# Nanobody substitutions against a Nitriliruptor response regulator

The target is a response regulator transcription factor from Nitriliruptor.

Target sequence: MTRILIVEDDPHVAALVTGLLEFEGYEVVTAVDGLEGLFKVRNADVDAVVLDVMMPDIDGTRVLQQLLEEHDGSLPVPILVMTGSTLGARRCRELLGVRAVIDKPFDPEVLVERVREMLAAATDGPTS

Starting nanobody, numbered sequentially along the chain: EVQLVESGGGLVQAGGSLRLSCVASGIINSLFSAAWYRQPPGNERDWVATIKRKGIEYADSVKGRFTVSRDNAKNTLYLQMNSLEPEDTATYYCWDNFQKIWGQGTLVTVSS

This is the structural model for those sequences.
Amino acid sequence: MTRILIVEDDPHVAALVTGLLEFEGYEVVTAVDGLEGLFKVRNADVDAVVLDVMMPDIDGTRVLQQLLEEHDGSLPVPILVMTGSTLGARRCRELLGVRAVIDKPFDPEVLVERVREMLAAATDGPTS
Amino acid sequence: EVQLVESGGGLVQAGGSLRLSCVASGIINSLFSAAWYRQPPGNERDWVATIKRKGIEYADSVKGRFTVSRDNAKNTLYLQMNSLEPEDTATYYCWDNFQKIWGQGTLVTVSS
Repeated sequence: MTRILIVEDDPHVAALVTGLLEFEGYEVVTAVDGLEGLFKVRNADVDAVVLDVMMPDIDGTRVLQQLLEEHDGSLPVPILVMTGSTLGARRCRELLGVRAVIDKPFDPEVLVERVREMLAAATDGPTS
Repeated sequence: EVQLVESGGGLVQAGGSLRLSCVASGIINSLFSAAWYRQPPGNERDWVATIKRKGIEYADSVKGRFTVSRDNAKNTLYLQMNSLEPEDTATYYCWDNFQKIWGQGTLVTVSS
């Protein structure tokens, strides 16, 4: 079962994203802040992270920075970022790729599509 | 700018083995959902294998002979090719499904 960690301090956003991903058949675990998020990346056997970078106590850029430091400049799992901040979005695009950043408010279909692409390959090649 | 760079191609006799590498540079969030394709001379690009976080699929023509793996620490995708046949001669490409990018390709020539 594919397990996705959602790091989001707004319970309404967390509930929305959880519902979208569970409907797609993913197992979801949540963290309300960056410290809990880091703990669960390390300990909860997650396959991907959906990360809100605008959190009040530890922002999402610090989460990314800490993971990179722990893994010698690599990521242990793929990360999709949600953000309402222009400055945070630019840094995340440079580090993670343009397709790894979704602006808030977001289209639920786009979020689901990006998570699917992050975890699964496209359809078979032209010989299928 | 993210780039995928394949390496490890070359000339090998039938029955031999090669290991191809695909390294992502410029973006750390790459090659978690990825694939290998190949383009034989004068033909279209064919799917070879797909790796995702918890699964690997192979084209029937390579199953049992080719193995895909990923080194998370090096952000590198590998294709181990064993029991090579002349029909495996092609330019091999890696594809990152999340980033939507192709590598430049590496040529494999299998002589009879």

All structures and effects on binding described here are computed, and none has been tested experimentally.

1. I27T/E57A is a far poorer predicted binder than the starting design, which remains the current lead. I27 in CDR1 originally rests against target L96 and G97, while E57 in CDR2 sits near the like charge of target D124. The variant cannot be placed reliably on the target, so its contacts offer no explanation and neither substitution can be singled out.

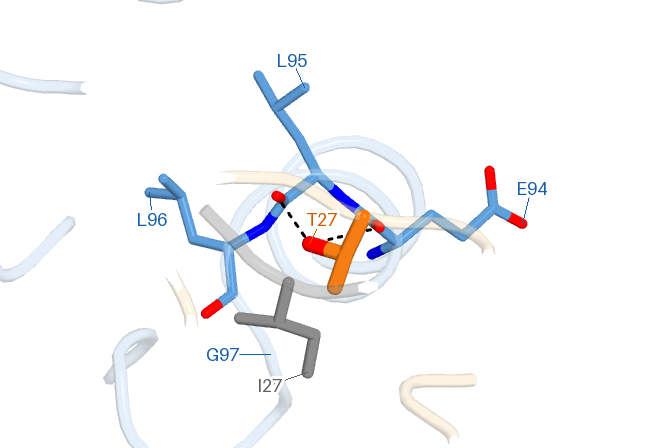
I27T beside target L95, L96 and G97, with the old side chain in gray, the new one in orange and target residues in blue. Each close-up shows one of several predicted models, with close polar atoms joined by dashes; the description keeps to bonds found in a majority of the models.

2. With I27S/F32Y, predicted affinity falls sharply. Serine shortens the side chain facing target L96 and G97, and tyrosine adds a hydroxyl to the CDR1 ring that lies along the target loop L75 to P78. Both bring polarity to a largely nonpolar surface, but no dependable complex emerges to show which matters.

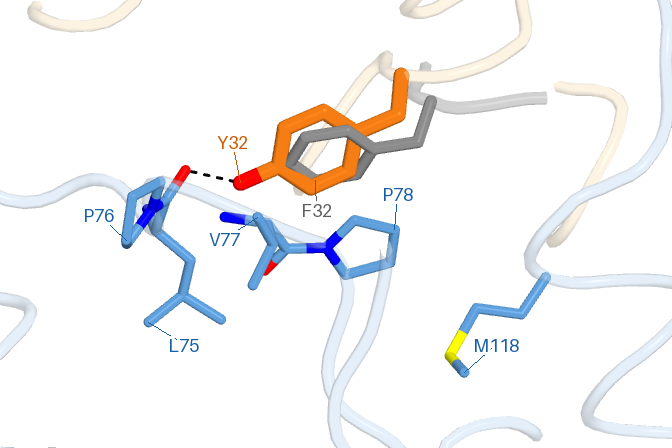
F32Y beside target L75, P76, V77 and P78.

3. K100N is expected to reduce affinity. K100 in CDR3 lies against target R99 and E117 and forms a salt bridge with the glutamate. The shorter, neutral asparagine only grazes target P126 and S128, so the lost charge pair and packing are the likely cost.

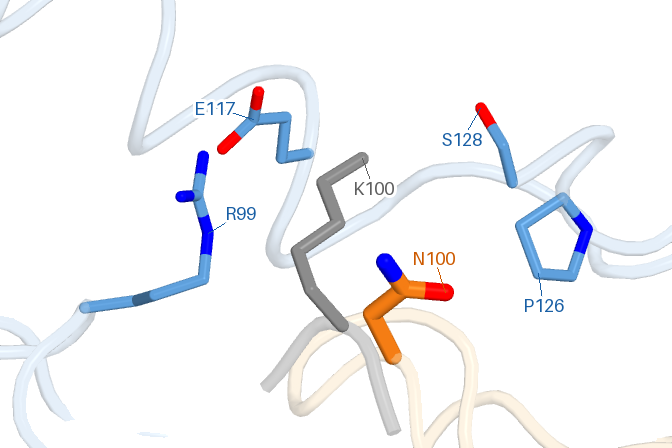
K100N with target R99, E117, P126 and S128.

4. F32K makes a much poorer predicted binder. It removes the aromatic ring from target L75, P76, V77 and P78, and the nanobody no longer has a well-defined position. This nonpolar loop probably suits a flat hydrophobic ring far better than a flexible, charged chain.

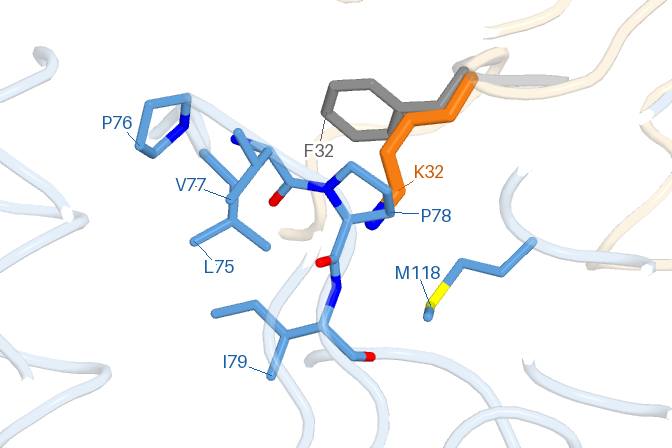
F32K laid onto the earlier design's pose, near target L75 to I79 and M118.

5. Predicted affinity rises with I27N/K54R, which becomes the current lead. In CDR2, R54 keeps the lysine's salt bridge to target D47 and adds a salt bridge to target D45 and a hydrogen bond to its backbone. N27 contacts target L95 and L96, where isoleucine met L96 and G97. Arginine's broad charged group plausibly suits the neighboring aspartates, although the share of each substitution is unknown.

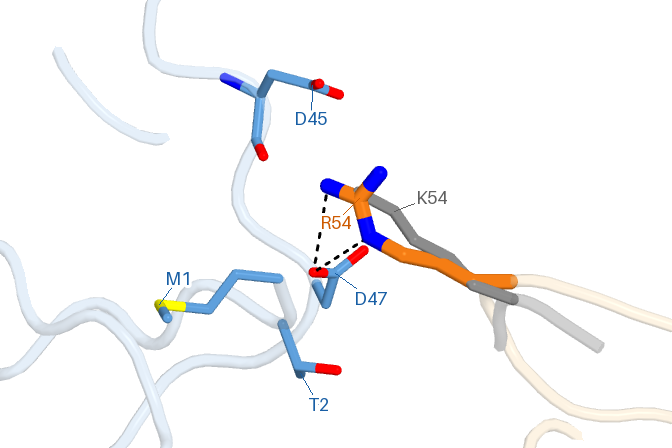
K54R with target M1, T2, D45 and D47.

6. T50E/F98G is a poorer predicted binder than the current lead. F98 in CDR3 nestles among target L80, R99, A100, R114, E117 and M118, whereas glycine offers only a backbone hydrogen bond to E117. In CDR2, E50 touches target A121 as threonine did, and binder K52 loses contact with target A120. Removing the ring seems the likelier cause, but the new charge may contribute.

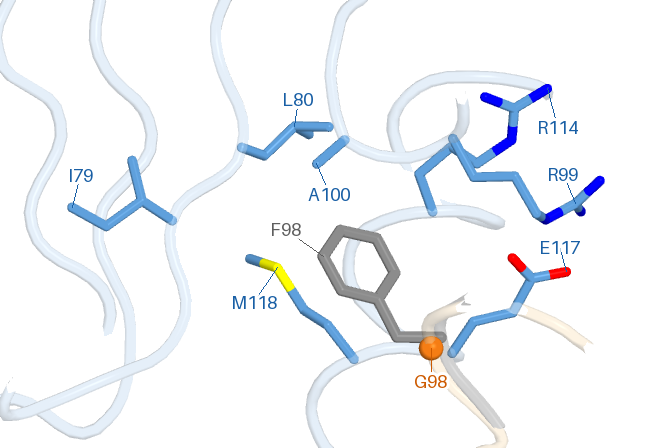
F98G with target L80, R99, A100, R114, E117 and M118.

7. T50L is expected to enhance affinity and is carried forward. Threonine contacts only target A121, while leucine extends along A121, A122 and T123. Nearby, binder S33 gains contact with target M118, and binder R53 shifts its packing from target D47 to P78. A larger nonpolar side chain appears to cover this alanine-rich stretch more fully.

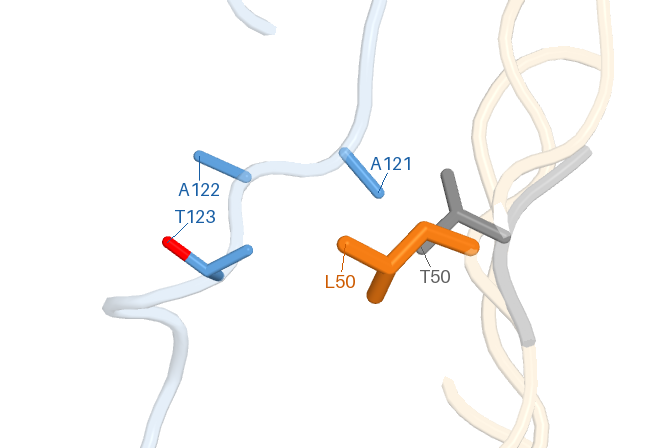
T50L beside target A121, A122 and T123.

8. Predicted affinity falls with R53K. In the current lead, this CDR2 arginine lies against target P78 and L119 and forms hydrogen bonds with the backbones of target D47 and L119. Lysine merely rests against D47. Since the charge is unchanged, the lost packing and hydrogen bonds are the more plausible cause.

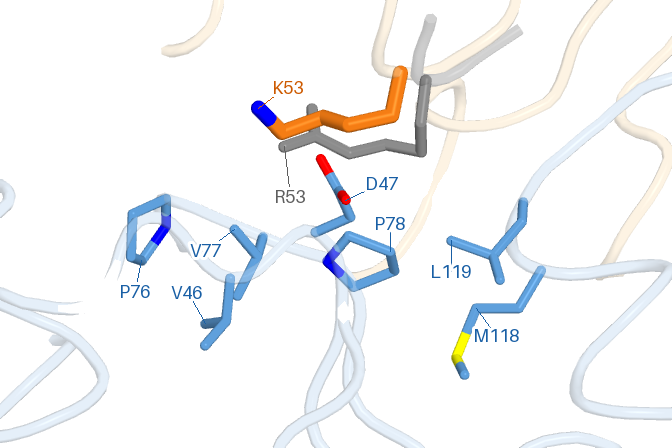
R53K with target D47, P78 and L119.

9. R53N/F98Y is expected to reduce affinity greatly. Asparagine shortens the side chain that reached target D47 and P78, and tyrosine adds a hydroxyl to the ring lodged between target R99, A100 and the helix bearing M118. The hydroxyl may fit badly there, but the modeled complex is too uncertain to assign the loss.

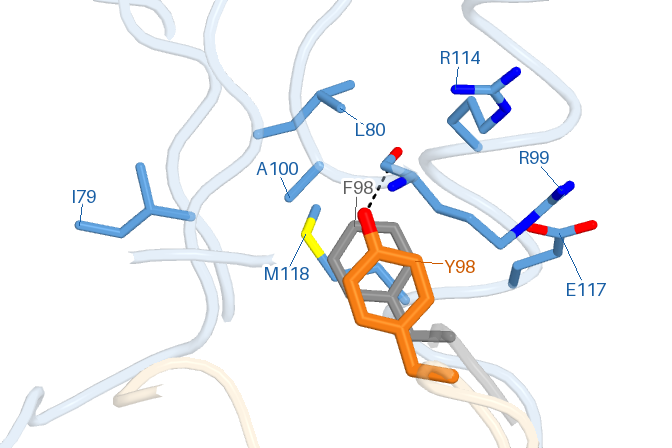
F98Y with target R99, A100, R114, E117 and M118.

10. F32Y/N97Q gives a far poorer predicted binder. Y32 forms a hydrogen bond to the backbone of target L75 and still meets V77 and P78, but gives up the packing against L75 and P76. In CDR3, Q97 touches target E117 and A122 without the hydrogen bonds that asparagine made to the E117 and A120 backbones. Either loss could matter.

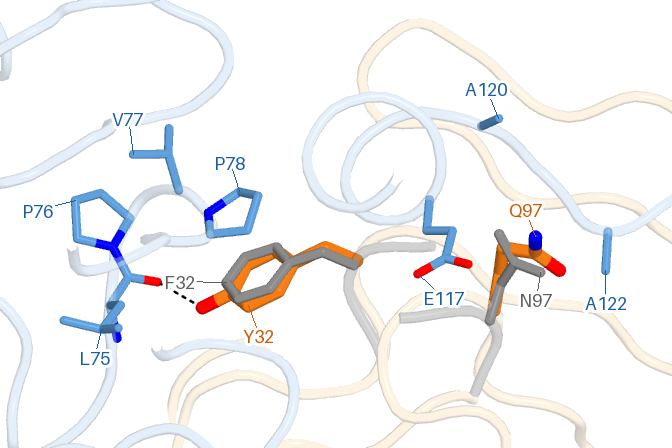
F32Y and N97Q with target L75 to P78, E117, A120 and A122.

11. R53S/N97H is a better predicted binder and takes over as the current lead. S53 gives up target D47 and P78, but keeps the packing and backbone pairing with target L119 and adds a hydrogen bond to that backbone. H97 trades asparagine's hydrogen bonds for wider contact across target E117, A121 and A122. Binder I51 also gains a backbone hydrogen bond with target A121. Together the substitutions may let the nanobody settle closer to the end of this target helix.

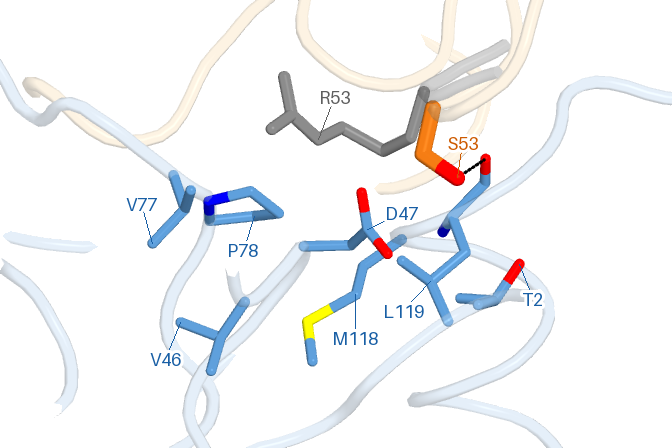
R53S with target D47, P78, M118 and L119.

12. With S53N/Q99W, predicted affinity falls steeply. N53 still touches target L119 but loses serine's hydrogen bonds to it. In CDR3, W99 leans on target G97 and R99 in place of glutamine's hydrogen bond to the target L96 backbone. Binder I28 and N29 also lose their hydrogen bonds to target L95 and L96, respectively, which suggests that the disturbance spreads into CDR1.

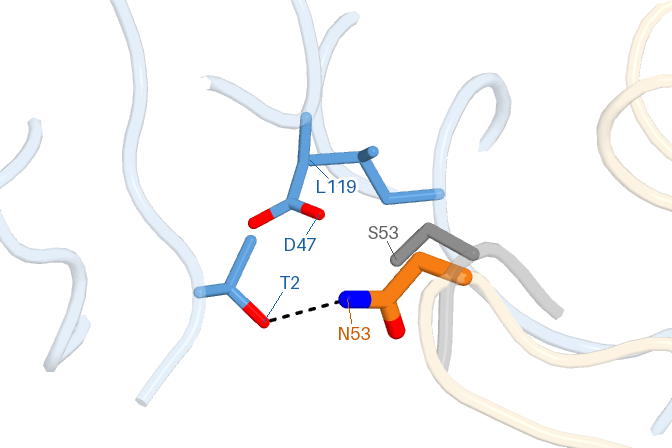
S53N with target T2, D47 and L119.

13. N29E/L50F is a much poorer predicted binder. N29 in CDR1 sits against target L75 and L96 and forms hydrogen bonds to the backbones of target I79 and L96, while L50 covers target A121 and A122. The variant has no reliable placement. Glutamate lacks the amide's hydrogen bond donor and phenylalanine may be too bulky, so both are possible causes.

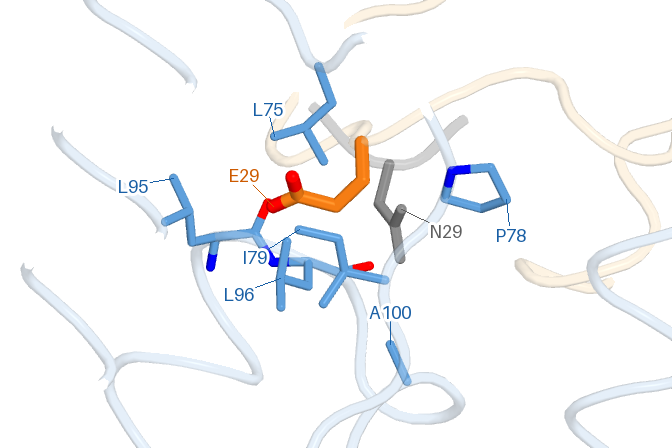
N29E laid onto the earlier design's pose, near target L75, I79 and L96.

14. A large fall in predicted affinity follows N29A/F98R. Alanine removes the amide that bonds to target I79 and L96, and arginine puts a positive charge where the ring sat beside target R99 and R114. Lost hydrogen bonds and repulsion are both plausible, though there is no trustworthy complex to check them against.

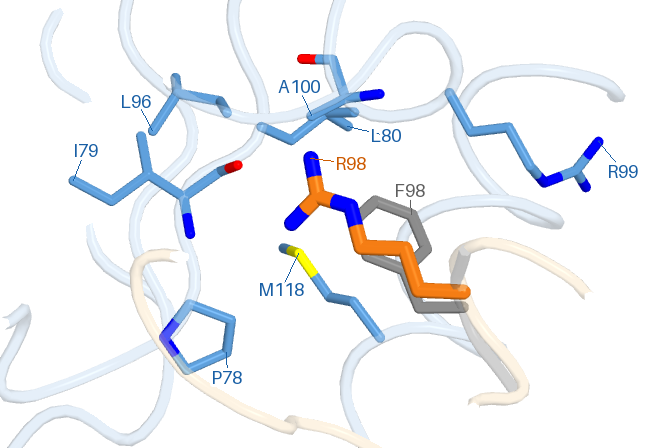
F98R laid onto the earlier design's pose, near target L80, R99, A100 and M118.

15. N29D/F32L is expected to reduce affinity severely. Aspartate keeps asparagine's shape but cannot donate hydrogen bonds to the target backbone. Leucine stays hydrophobic but lacks the flat face that F32 presents to target L75 through P78. The binding geometry is unresolved, and either substitution could be responsible.

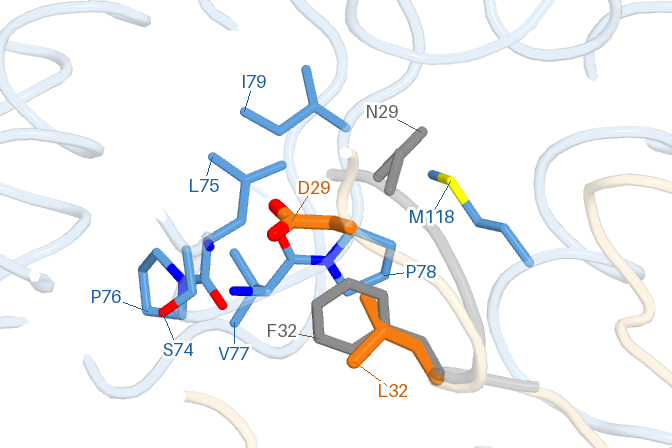
N29D and F32L laid onto the earlier design's pose, near target L75 to I79.

16. N27V/R54P is a poorer predicted binder. V27 keeps contact with target L95 and L96 and adds G97. P54 only brushes target T2, losing arginine's salt bridge to target D47 and its hydrogen bond to the M1 backbone. Binder N29 and S53 also lose some hydrogen bonding to the target. These polar losses probably outweigh any benefit from valine.

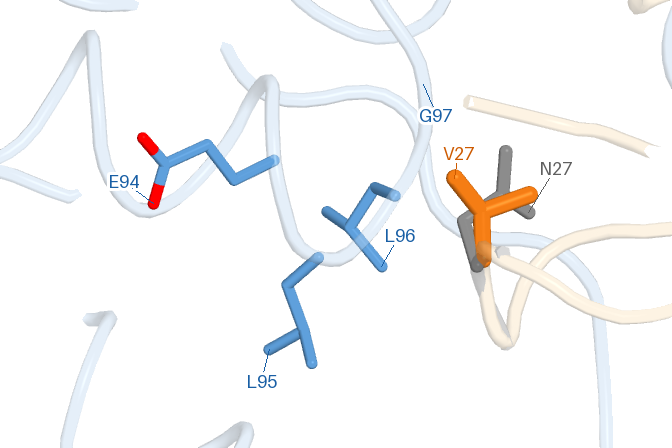
N27V beside target E94, L95, L96 and G97.

17. Predicted affinity falls sharply with F32I. Once the ring along target L75 to P78 gives way to a branched aliphatic chain, no convincing bound arrangement remains. As this is the only substitution, it suggests that the position needs phenylalanine's size or shape as well as its hydrophobicity.

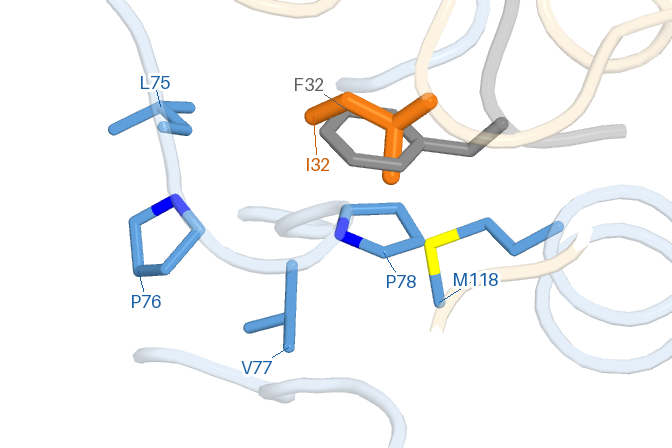
F32I with target L75 to P78 and M118.

18. R54Y makes a far poorer predicted binder. Neutral tyrosine cannot reproduce the salt bridge to target D47, and it removes the group that bonds to the target M1 backbone. Its own contacts cannot be established, but the result is consistent with a preference for positive charge here.

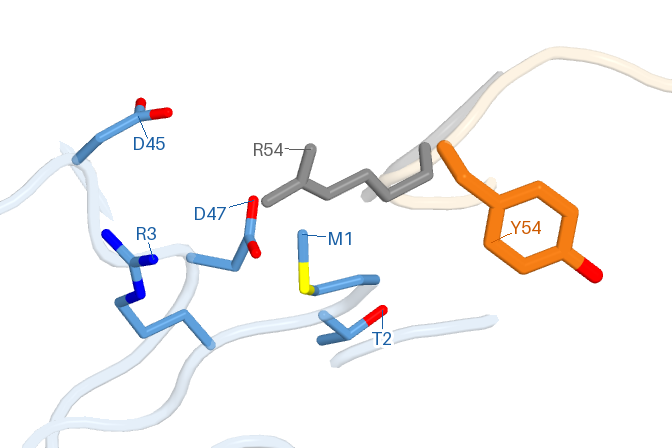
R54Y laid onto the earlier design's pose, near target M1, T2, D45 and D47.

19. S33A/R54V is expected to reduce affinity substantially. S33 in CDR1 forms hydrogen bonds to the backbones of target E117, A120 and A121, whereas alanine retains only contact with A120. V54 scarcely reaches target T2 and loses the D47 salt bridge. Binder L50 and I51 also lose their contacts with target A121. Removing the hydroxyl and the charge together probably loosens both CDR1 and CDR2.

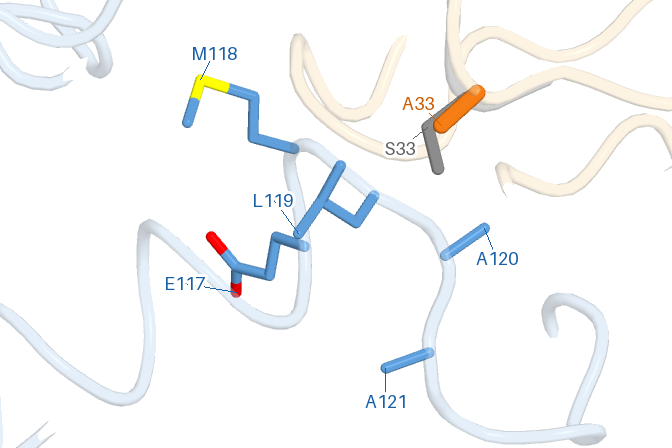
S33A with target E117, M118, A120 and A121.

The best design overall is variant 11, which carries I27N/T50L/R53S/K54R/N97H. It is a far better predicted binder than the starting nanobody, and its interface is modeled with confidence.

Final sequence: EVQLVESGGGLVQAGGSLRLSCVASGNINSLFSAAWYRQPPGNERDWVALIKSRGIEYADSVKGRFTVSRDNAKNTLYLQMNSLEPEDTATYYCWDHFQKIWGQGTLVTVSS

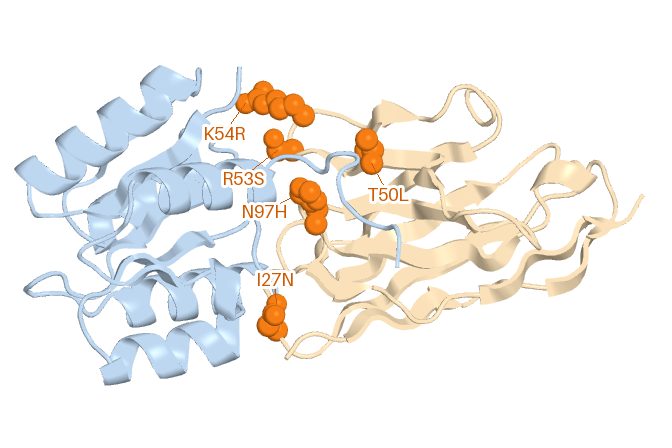
The final complex, with the target in pale blue, the binder in pale orange and the side chains that differ from the start as orange spheres.

Against this target, the predictions favor nonpolar packing surrounded by hydrogen bonds to the target backbone. Binder F32 covers the target loop L75 to P78, and L50 improves on threonine along the target's alanine-rich stretch. Binder F98 fills the site between target R99, A100 and M118, although its replacements all come paired with other substitutions. With the same caveat, the small polar binder residues N29, S33 and S53 appear suited to bonding with the backbone. Positive charge is favored at binder positions 54 and 100, opposite target D47 and E117. Binder N27 and H97 are compatible with better predicted affinity, but their separate contributions are unknown.

The predictions argue most clearly against replacing binder F32, even with hydrophobic isoleucine, and against removing the charge from R54 or K100. Lysine at binder position 53 is also disfavored, as is every combination tried that alters N29, S33 or F98.